# Shaping a nanobody against a DUF1902 protein

On the DUF1902 domain-containing protein from Desulfobulbales, an acidic loop joins two strands beside a helix that carries both charged and hydrophobic side chains. This is the surface our binder, a nanobody, covers with its three binding loops, CDR1, CDR2 and CDR3.

The target sequence: MTELLIIKAKEGYYRFTDDGYLPCEMNKGSVFPLEQVDKAKRLCAALQQDGIADAALIKLTIIEEPYVER

The starting nanobody: AVQLQASGGGFVQPGGSLRLSCAASGFTSGSFRMGWFRQAPGKEREFVSSISLLGDNINYADSVKGRFTISRDNSKNTVYLQMNSLRAEDTATYYCAKMKPTDDGSEWAYWGQGTQVTVSS

Here is the predicted structure of the unmutated complex.
Amino acid sequence: MTELLIIKAKEGYYRFTDDGYLPCEMNKGSVFPLEQVDKAKRLCAALQQDGIADAALIKLTIIEEPYVER
Amino acid sequence: AVQLQASGGGFVQPGGSLRLSCAASGFTSGSFRMGWFRQAPGKEREFVSSISLLGDNINYADSVKGRFTISRDNSKNTVYLQMNSLRAEDTATYYCAKMKPTDDGSEWAYWGQGTQVTVSS
Repeated sequence: MTELLIIKAKEGYYRFTDDGYLPCEMNKGSVFPLEQVDKAKRLCAALQQDGIADAALIKLTIIEEPYVER
Repeated sequence: AVQLQASGGGFVQPGGSLRLSCAASGFTSGSFRMGWFRQAPGKEREFVSSISLLGDNINYADSVKGRFTISRDNSKNTVYLQMNSLRAEDTATYYCAKMKPTDDGSEWAYWGQGTQVTVSS
């Protein structure tokens, strides 16, 4: 079981670079391990300050299991 | 609208120090990286330094490494340039700027009006 953080707003998800951010679909969004929660919080706050007031941290829980054909 | 207000320039003797500030206001739509450029009379504007939002990615022009330090205070939406060991060749108008991601890279899209730094004995 893997737990990650992602930043989401009403309009979608966000990919971060050193230069800024770009809106995107979930599969291209930046994810953060839980150990980096302080970094993720700072990025989320920066989005809110840049006018994305509903930006929020979302915890993703990923469960892997063997694929079994029926 | 985005506005960048640079301040802190002045007259200083060689070897002296100055601290520049750049306060940003308004929304920049995807722009976090800020930086400093300078332009001396009769010369092209040149890159001085830049800093990412979190401060963990910093760049310096070779001519200022070890003498200048860029920092930021995101609670004040302000970036700073501490300039030490100033030389006559550092004389210029200093401009702060914010970068904007583009489809194929990034560009310095937002510019302040600048603040004058003069290093003279």

All structures and binding changes here are a computational model's predictions, not experimental observations. Residues are numbered sequentially along each chain, without an antibody numbering scheme.

The target's loop runs from Thr17 to Gly20, and the covered part of its helix from Lys39 to Asp50. Each candidate is made from, and compared with, the best design so far, called the parent sequence.

## Along the target's helix

What does Phe27Tyr do in CDR1? Predicted affinity stays about the same, and the change is not kept. Both rings rest against the target's Asp50 and Gly51, and the added hydroxyl finds no new partner.

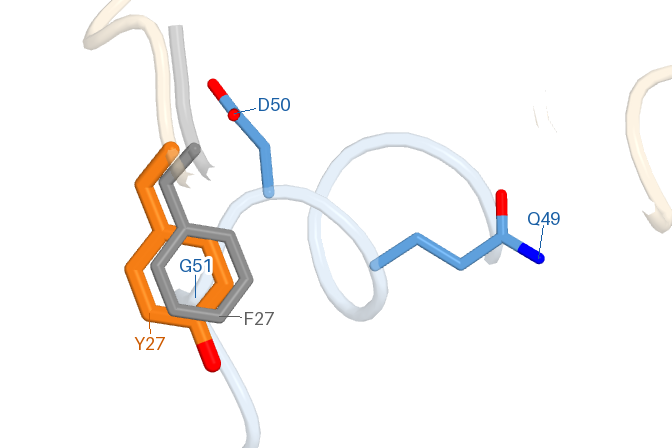
Phe27Tyr beside target Gln49, Asp50 and Gly51, with the old side chain gray, the new one orange and target residues blue. The close-ups each come from a single predicted structure, whose polar contacts are dashed; the discussion ignores those that don't recur across predictions.

How does Leu54Tyr fare in CDR2? Predicted affinity falls. The binder's leucine lies against target Lys39, Arg42 and Leu43, and its backbone hydrogen bonds to Arg42. With tyrosine, the model cannot place the nanobody reliably. Lysine and arginine have long hydrocarbon stems, which may accommodate a leucine more easily than a broad, rigid ring.

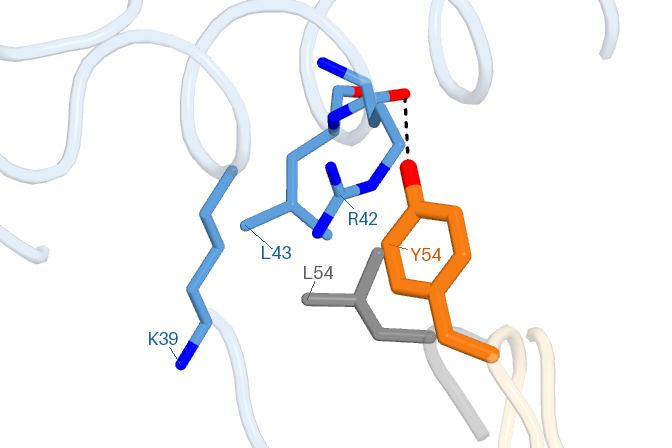
Leu54Tyr with target Lys39, Arg42 and Leu43.

## Around the acidic loop

What follows from Asn57Tyr, also in CDR2? The calculation disfavors it. The binder's asparagine touches target Asp18 and hydrogen bonds to it, a natural pairing of amide and carboxylate. The variant has no dependable bound structure, perhaps because tyrosine holds its hydrogen bond donor too far out.

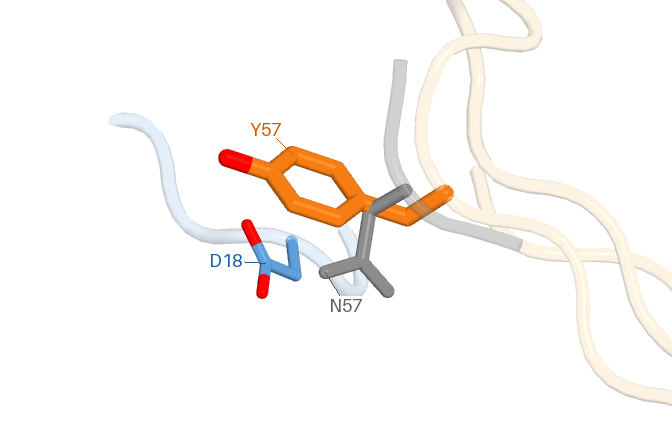
Asn57Tyr next to target Asp18.

What about Met99Gln in CDR3? It is predicted to destabilize the complex. Methionine sits against the target's Asp19, whereas glutamine leaves the binding geometry uncertain. The two are similar in length, so the cost may come from partly burying a polar amide.

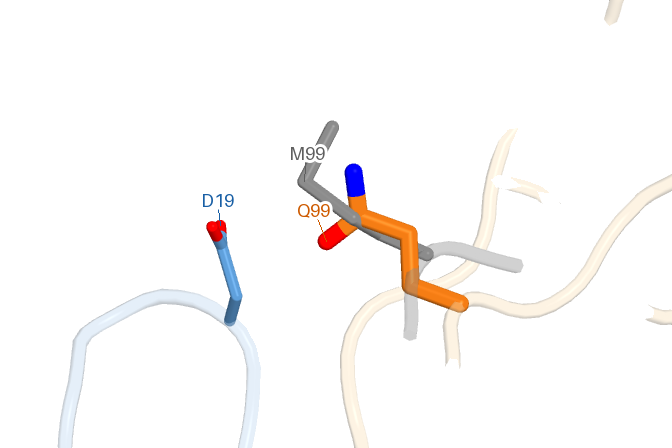
Met99Gln next to target Asp19.

What happens when Arg33Glu reverses a charge in CDR1? Predicted affinity is lower. The binder's Arg33 presses against target Asp19, forms a salt bridge with it and shares a backbone hydrogen bond. No reliable arrangement emerges for glutamate, which would presumably turn that attraction into repulsion.

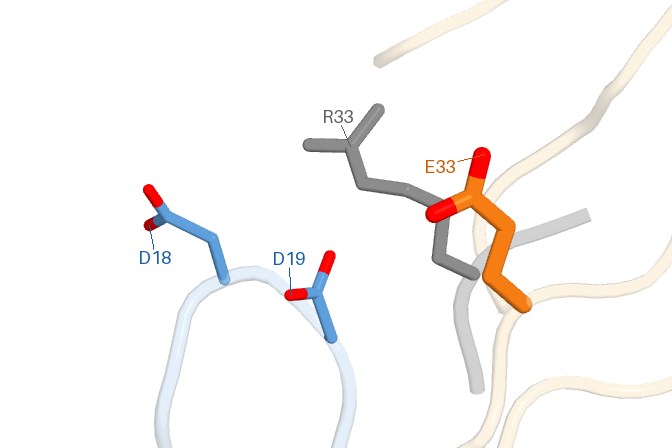
Arg33Glu with target Asp18 and Asp19.

## Where loop, strands and helix meet

How does the complex respond to Phe32Leu? The change is predicted to be harmful. The binder's Phe32 nestles among target Phe16, Gly20, Tyr21 and Ala46, while its backbone hydrogen bonds to that of Asp19. Leucine's contacts cannot be assigned with confidence, but a smaller, nonaromatic side chain probably fills this hydrophobic pocket less well.

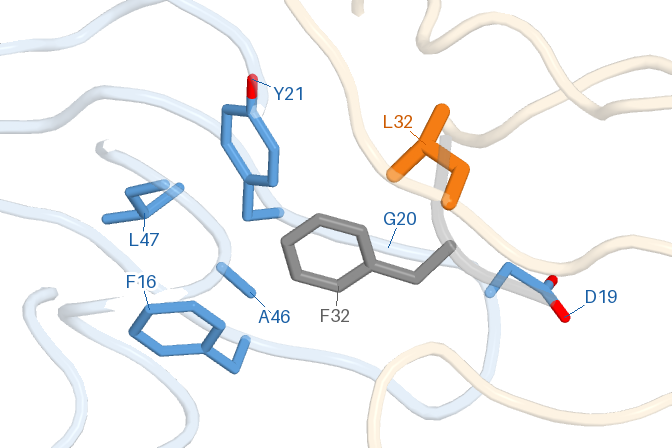
Phe32Leu among target Phe16, Asp19, Gly20, Tyr21, Ala46 and Leu47.

What comes of adding a side chain with Gly30Tyr? It is predicted to be harmless but no real gain, so glycine stays. The glycine backbone hydrogen bonds to target Tyr21 and Asp50, and tyrosine keeps only the link to Asp50. Nearby, binder Ser29 gains hydrogen bonds to both and Ser31 meets Tyr21, while Phe27 loses its packing and Thr28 its backbone bond to Asp50. The gains and losses appear to cancel.

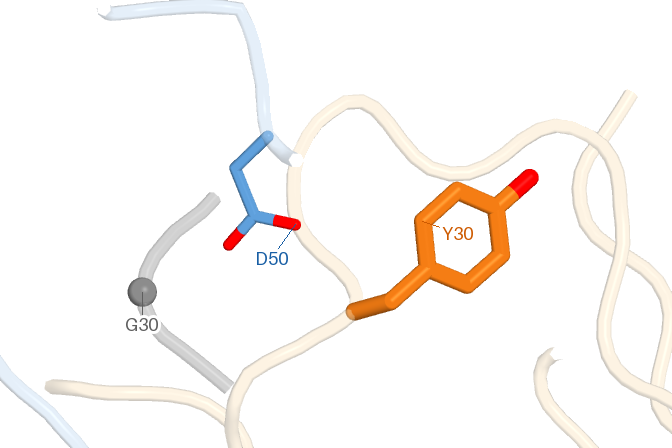
Gly30Tyr near target Asp50, with the old binder laid onto the new pose.

Back in CDR3, what does Met99His do? Predicted affinity falls. Methionine's contact with target Asp19 gives way to a poorly defined complex. Histidine, like glutamine, could in principle hydrogen bond to an aspartate, yet offering a polar partner from this position does not seem to pay.

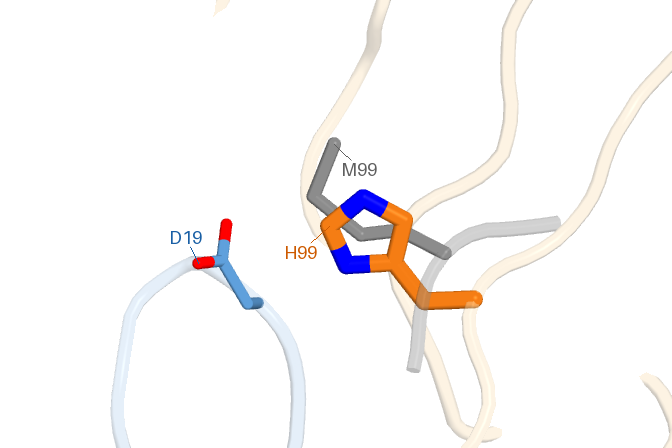
Met99His beside target Asp19.

How do Phe32Pro and Ser106Gly fare together? The pair is disfavored by the calculation, which settles on no clear binding mode. Proline removes both the ring in the pocket and the backbone NH at binder position 32. Glycine removes the side chain of Ser106, a residue that touches and hydrogen bonds to target Asp19. Either change could be responsible.

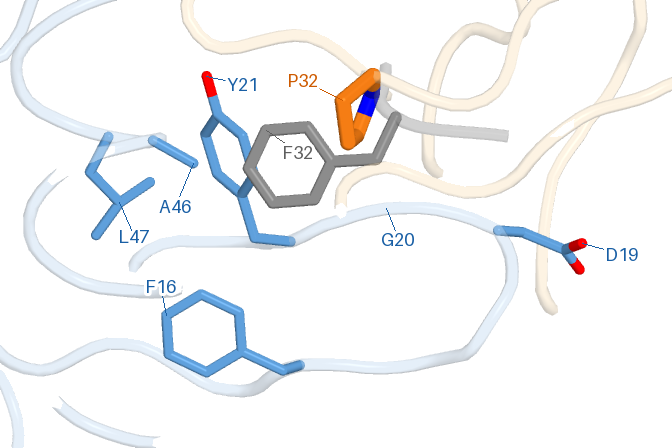
Phe32Pro among target Phe16, Asp19, Gly20, Tyr21, Ala46 and Leu47.

## From Asp19 to Leu22 on the target

What is the effect of combining Met99Pro and Asp103Glu? Predicted affinity rises, and this candidate becomes the parent sequence. Proline keeps methionine's contact with target Asp19. The binder's Asp103 has no steady partner, while the longer glutamate just grazes target Leu22. Elsewhere, binder Leu54 loses its backbone hydrogen bond to target Arg42.

These contacts do not explain the gain. Proline may stiffen CDR3 in a useful shape, but neither change is tested alone.

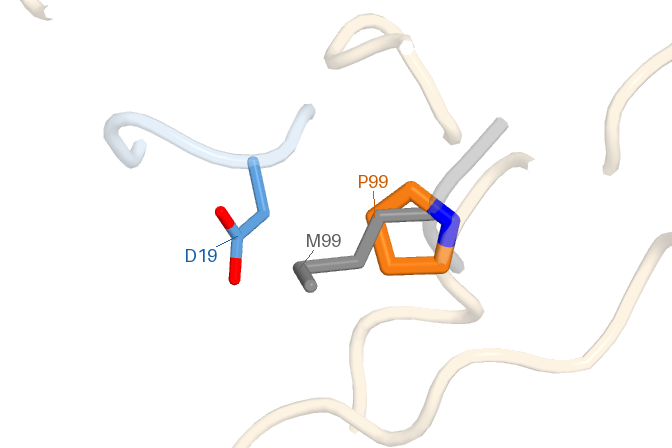
Met99Pro beside target Asp19.

What happens with Ser31Tyr and Glu103Leu? Predicted affinity falls sharply. In the parent sequence, Ser31 only brushes target Asp19 and Gly20, as Glu103 does Leu22. The variant cannot be positioned reliably. Crowding beside the binder's Phe32 is plausible, though the loss of charge at position 103 may also matter.

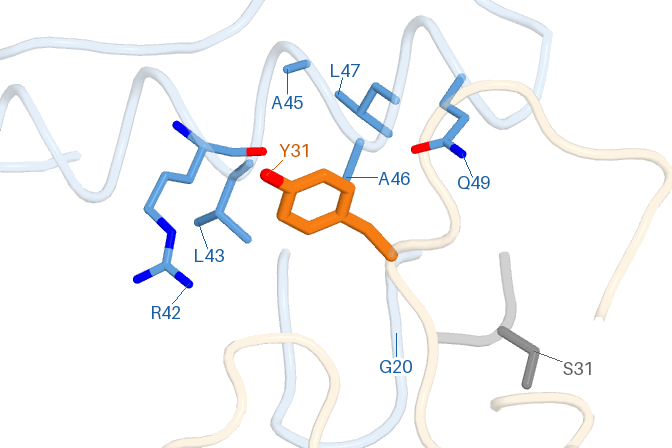
Ser31Tyr laid onto the earlier design's pose, with target Gly20 and helix residues including Arg42, Ala46 and Gln49.

And Ser31His on its own? It is predicted to destabilize the complex. Serine's light touch on the target loop is replaced by an uncertain fit. Both rings tried here are much larger than serine, suggesting that a position with little contact can still have little room.

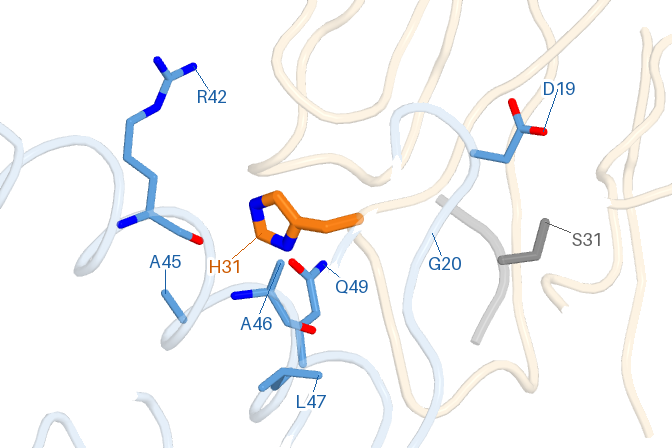
Ser31His laid onto the earlier design's pose, with target residues including Asp19, Gly20, Arg42 and Ala46.

## The charged patches of helix and loop

How does Leu54Asp perform alongside Thr102Phe? Predicted affinity is far lower, with no trustworthy structure to inspect. In this parent sequence, Leu54 leans on target Lys39 and Arg42, and Thr102 skims Leu22. Aspartate complements those positive charges but gives up hydrophobic surface, while phenylalanine adds bulk to CDR3. Their effects cannot be separated.

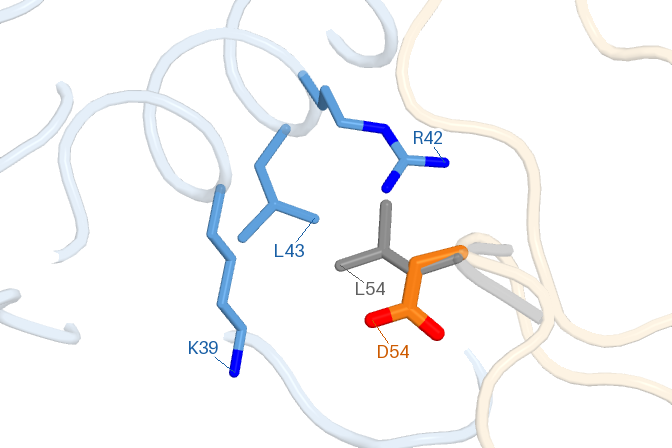
Leu54Asp laid onto the earlier design's pose, with target Lys39, Arg42 and Leu43.

What if Arg33Asn puts a neutral residue opposite the acidic loop? The calculation strongly disfavors it. Asparagine cannot reproduce arginine's salt bridge to target Asp19, and the nanobody's placement becomes doubtful. Since neutral and negative replacements both lose ground, arginine's positive charge and reach probably contribute in their own right.

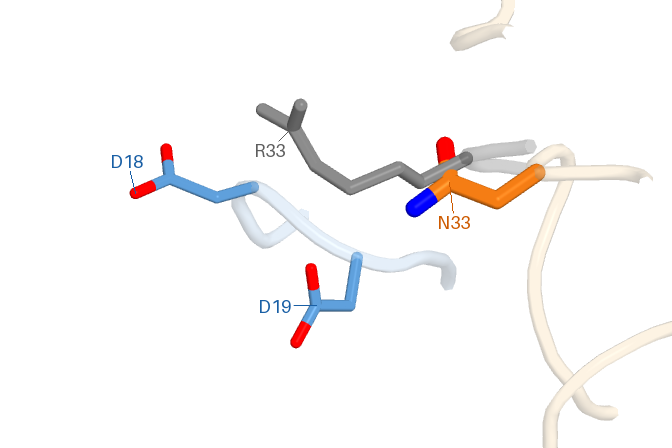
Arg33Asn with target Asp18 and Asp19.

How does Leu54Tyr fare now that CDR3 is different? It is predicted to be very harmful. Leucine's packing against target Lys39 and Arg42 again gives way to an unresolved complex. A loss in both backgrounds supports the idea that tyrosine's shape suits this patch poorly.

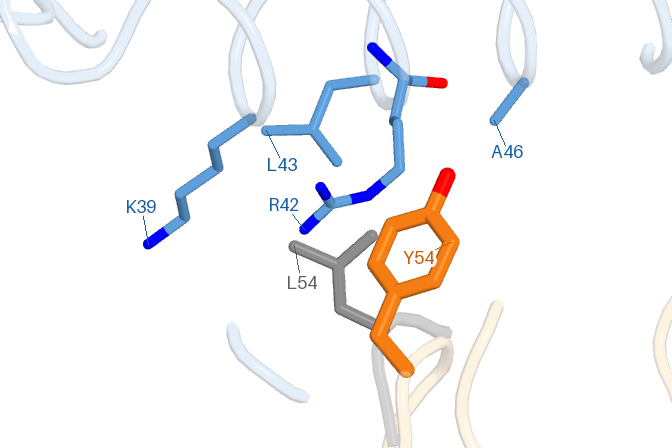
Leu54Tyr with target Lys39, Arg42, Leu43 and Ala46.

## The pocket and its surroundings

What does the larger ring of Phe32Trp do? Predicted affinity rises greatly, and the change enters the parent sequence. Tryptophan retains phenylalanine's contacts with target Phe16, Gly20, Tyr21 and Ala46, along with the backbone bond to Asp19. It also reaches Leu43 and Leu47 and hydrogen bonds to Asp50. The likely explanation is that its indole fills the pocket more completely and offers an NH donor that phenylalanine's ring lacks.

Neighboring contacts shift too. Binder Arg33 gains a hydrogen bond to the backbone of target Asp18, binder Asp56 forms a salt bridge with target Lys39, and binder Phe27 loses touch with target Gly51.

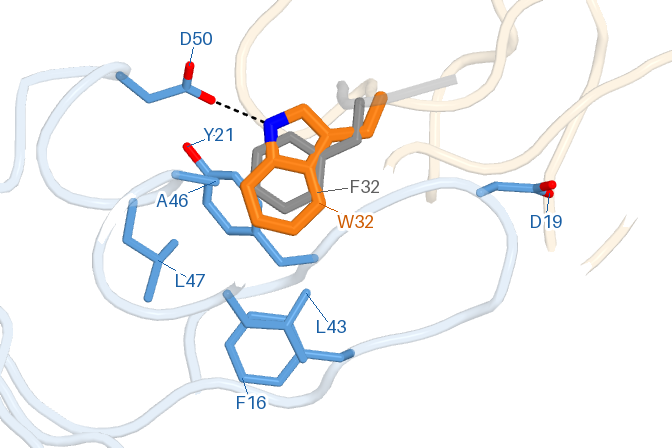
Phe32Trp among target Phe16, Asp19, Tyr21, Leu43, Ala46, Leu47 and Asp50.

What results from Leu54Glu, facing the helix's positive charges? Predicted affinity falls steeply. Glutamate does form a salt bridge with target Arg42, but leucine's packing against Lys39, Arg42 and Leu43 disappears. So do the links just gained by binder Arg33 and Asp56. An exposed charge pair, competing with water, apparently cannot repay those losses.

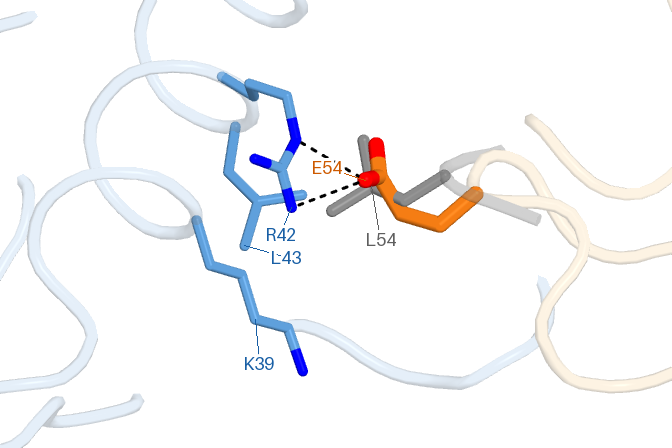
Leu54Glu with target Lys39, Arg42 and Leu43.

Next door, what does Leu53Gly do? It is predicted to destabilize the complex severely. The binder's Leu53 makes only glancing contact with target Ala46, yet without its side chain no convincing bound arrangement emerges. That contact hardly explains so large an effect. Glycine may loosen CDR2 or remove support for neighboring residues.

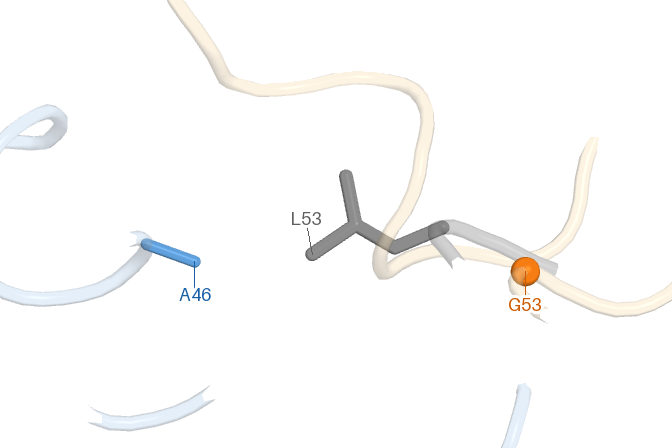
Leu53Gly near target Ala46.

How does Pro101Val fare in CDR3? It is predicted to be helpful and is carried forward. Valine rests against target Asp19 and Leu22, just as proline does, so the contacts leave the gain unexplained. A branched side chain or a freer backbone may allow a closer fit.

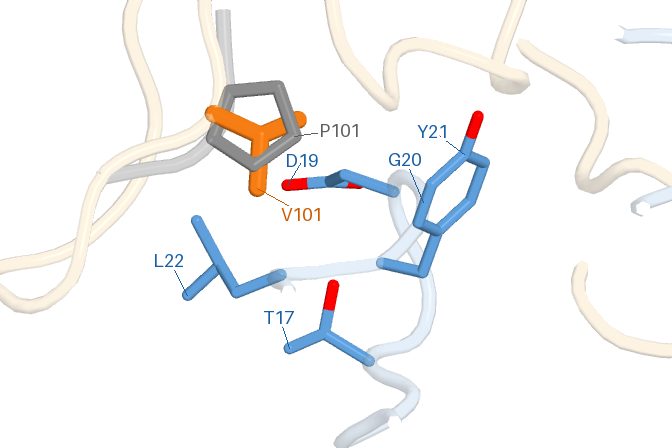
Pro101Val with target Thr17, Asp19, Gly20, Tyr21 and Leu22.

## The interface as a whole

The best design carries Phe32Trp, Met99Pro, Pro101Val and Asp103Glu, and its predicted affinity is far higher than the starting nanobody's. The model is confident in its interface.

Its sequence: AVQLQASGGGFVQPGGSLRLSCAASGFTSGSWRMGWFRQAPGKEREFVSSISLLGDNINYADSVKGRFTISRDNSKNTVYLQMNSLRAEDTATYYCAKPKVTEDGSEWAYWGQGTQVTVSS

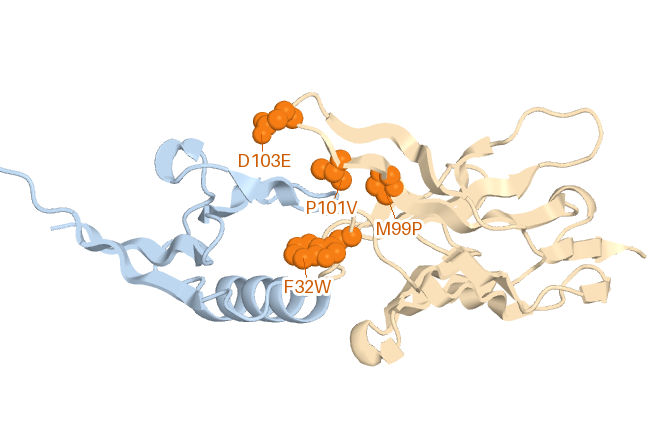
The final complex, with the target pale blue, the binder pale orange and side chains that differ from the start as orange spheres.

The predictions favor a binder that holds the target's loop and helix together. Binder position 32 wants a large aromatic between them, best of all tryptophan, which can also hydrogen bond to target Asp50. Position 33 wants arginine opposite target Asp19. Position 54 prefers leucine against the helix, despite the positive charges there, and neighboring Leu53 is worth keeping.

Around that core, the favored side chains are compact. The binder's Pro99, Val101 and Ser106 gather around target Asp19, with Val101 and Glu103 covering target Leu22. Binder Asn57 meets target Asp18, and binder Gly30 pairs its backbone with that of target Tyr21.

The calculations argue against shrinking binder positions 32 or 53, removing the positive charge at 33, placing bulky rings at 31, 54 or 57, and putting glutamine or histidine at 99. They also discourage trading the hydrophobic packing at 54 for an acidic side chain, even one that makes a salt bridge.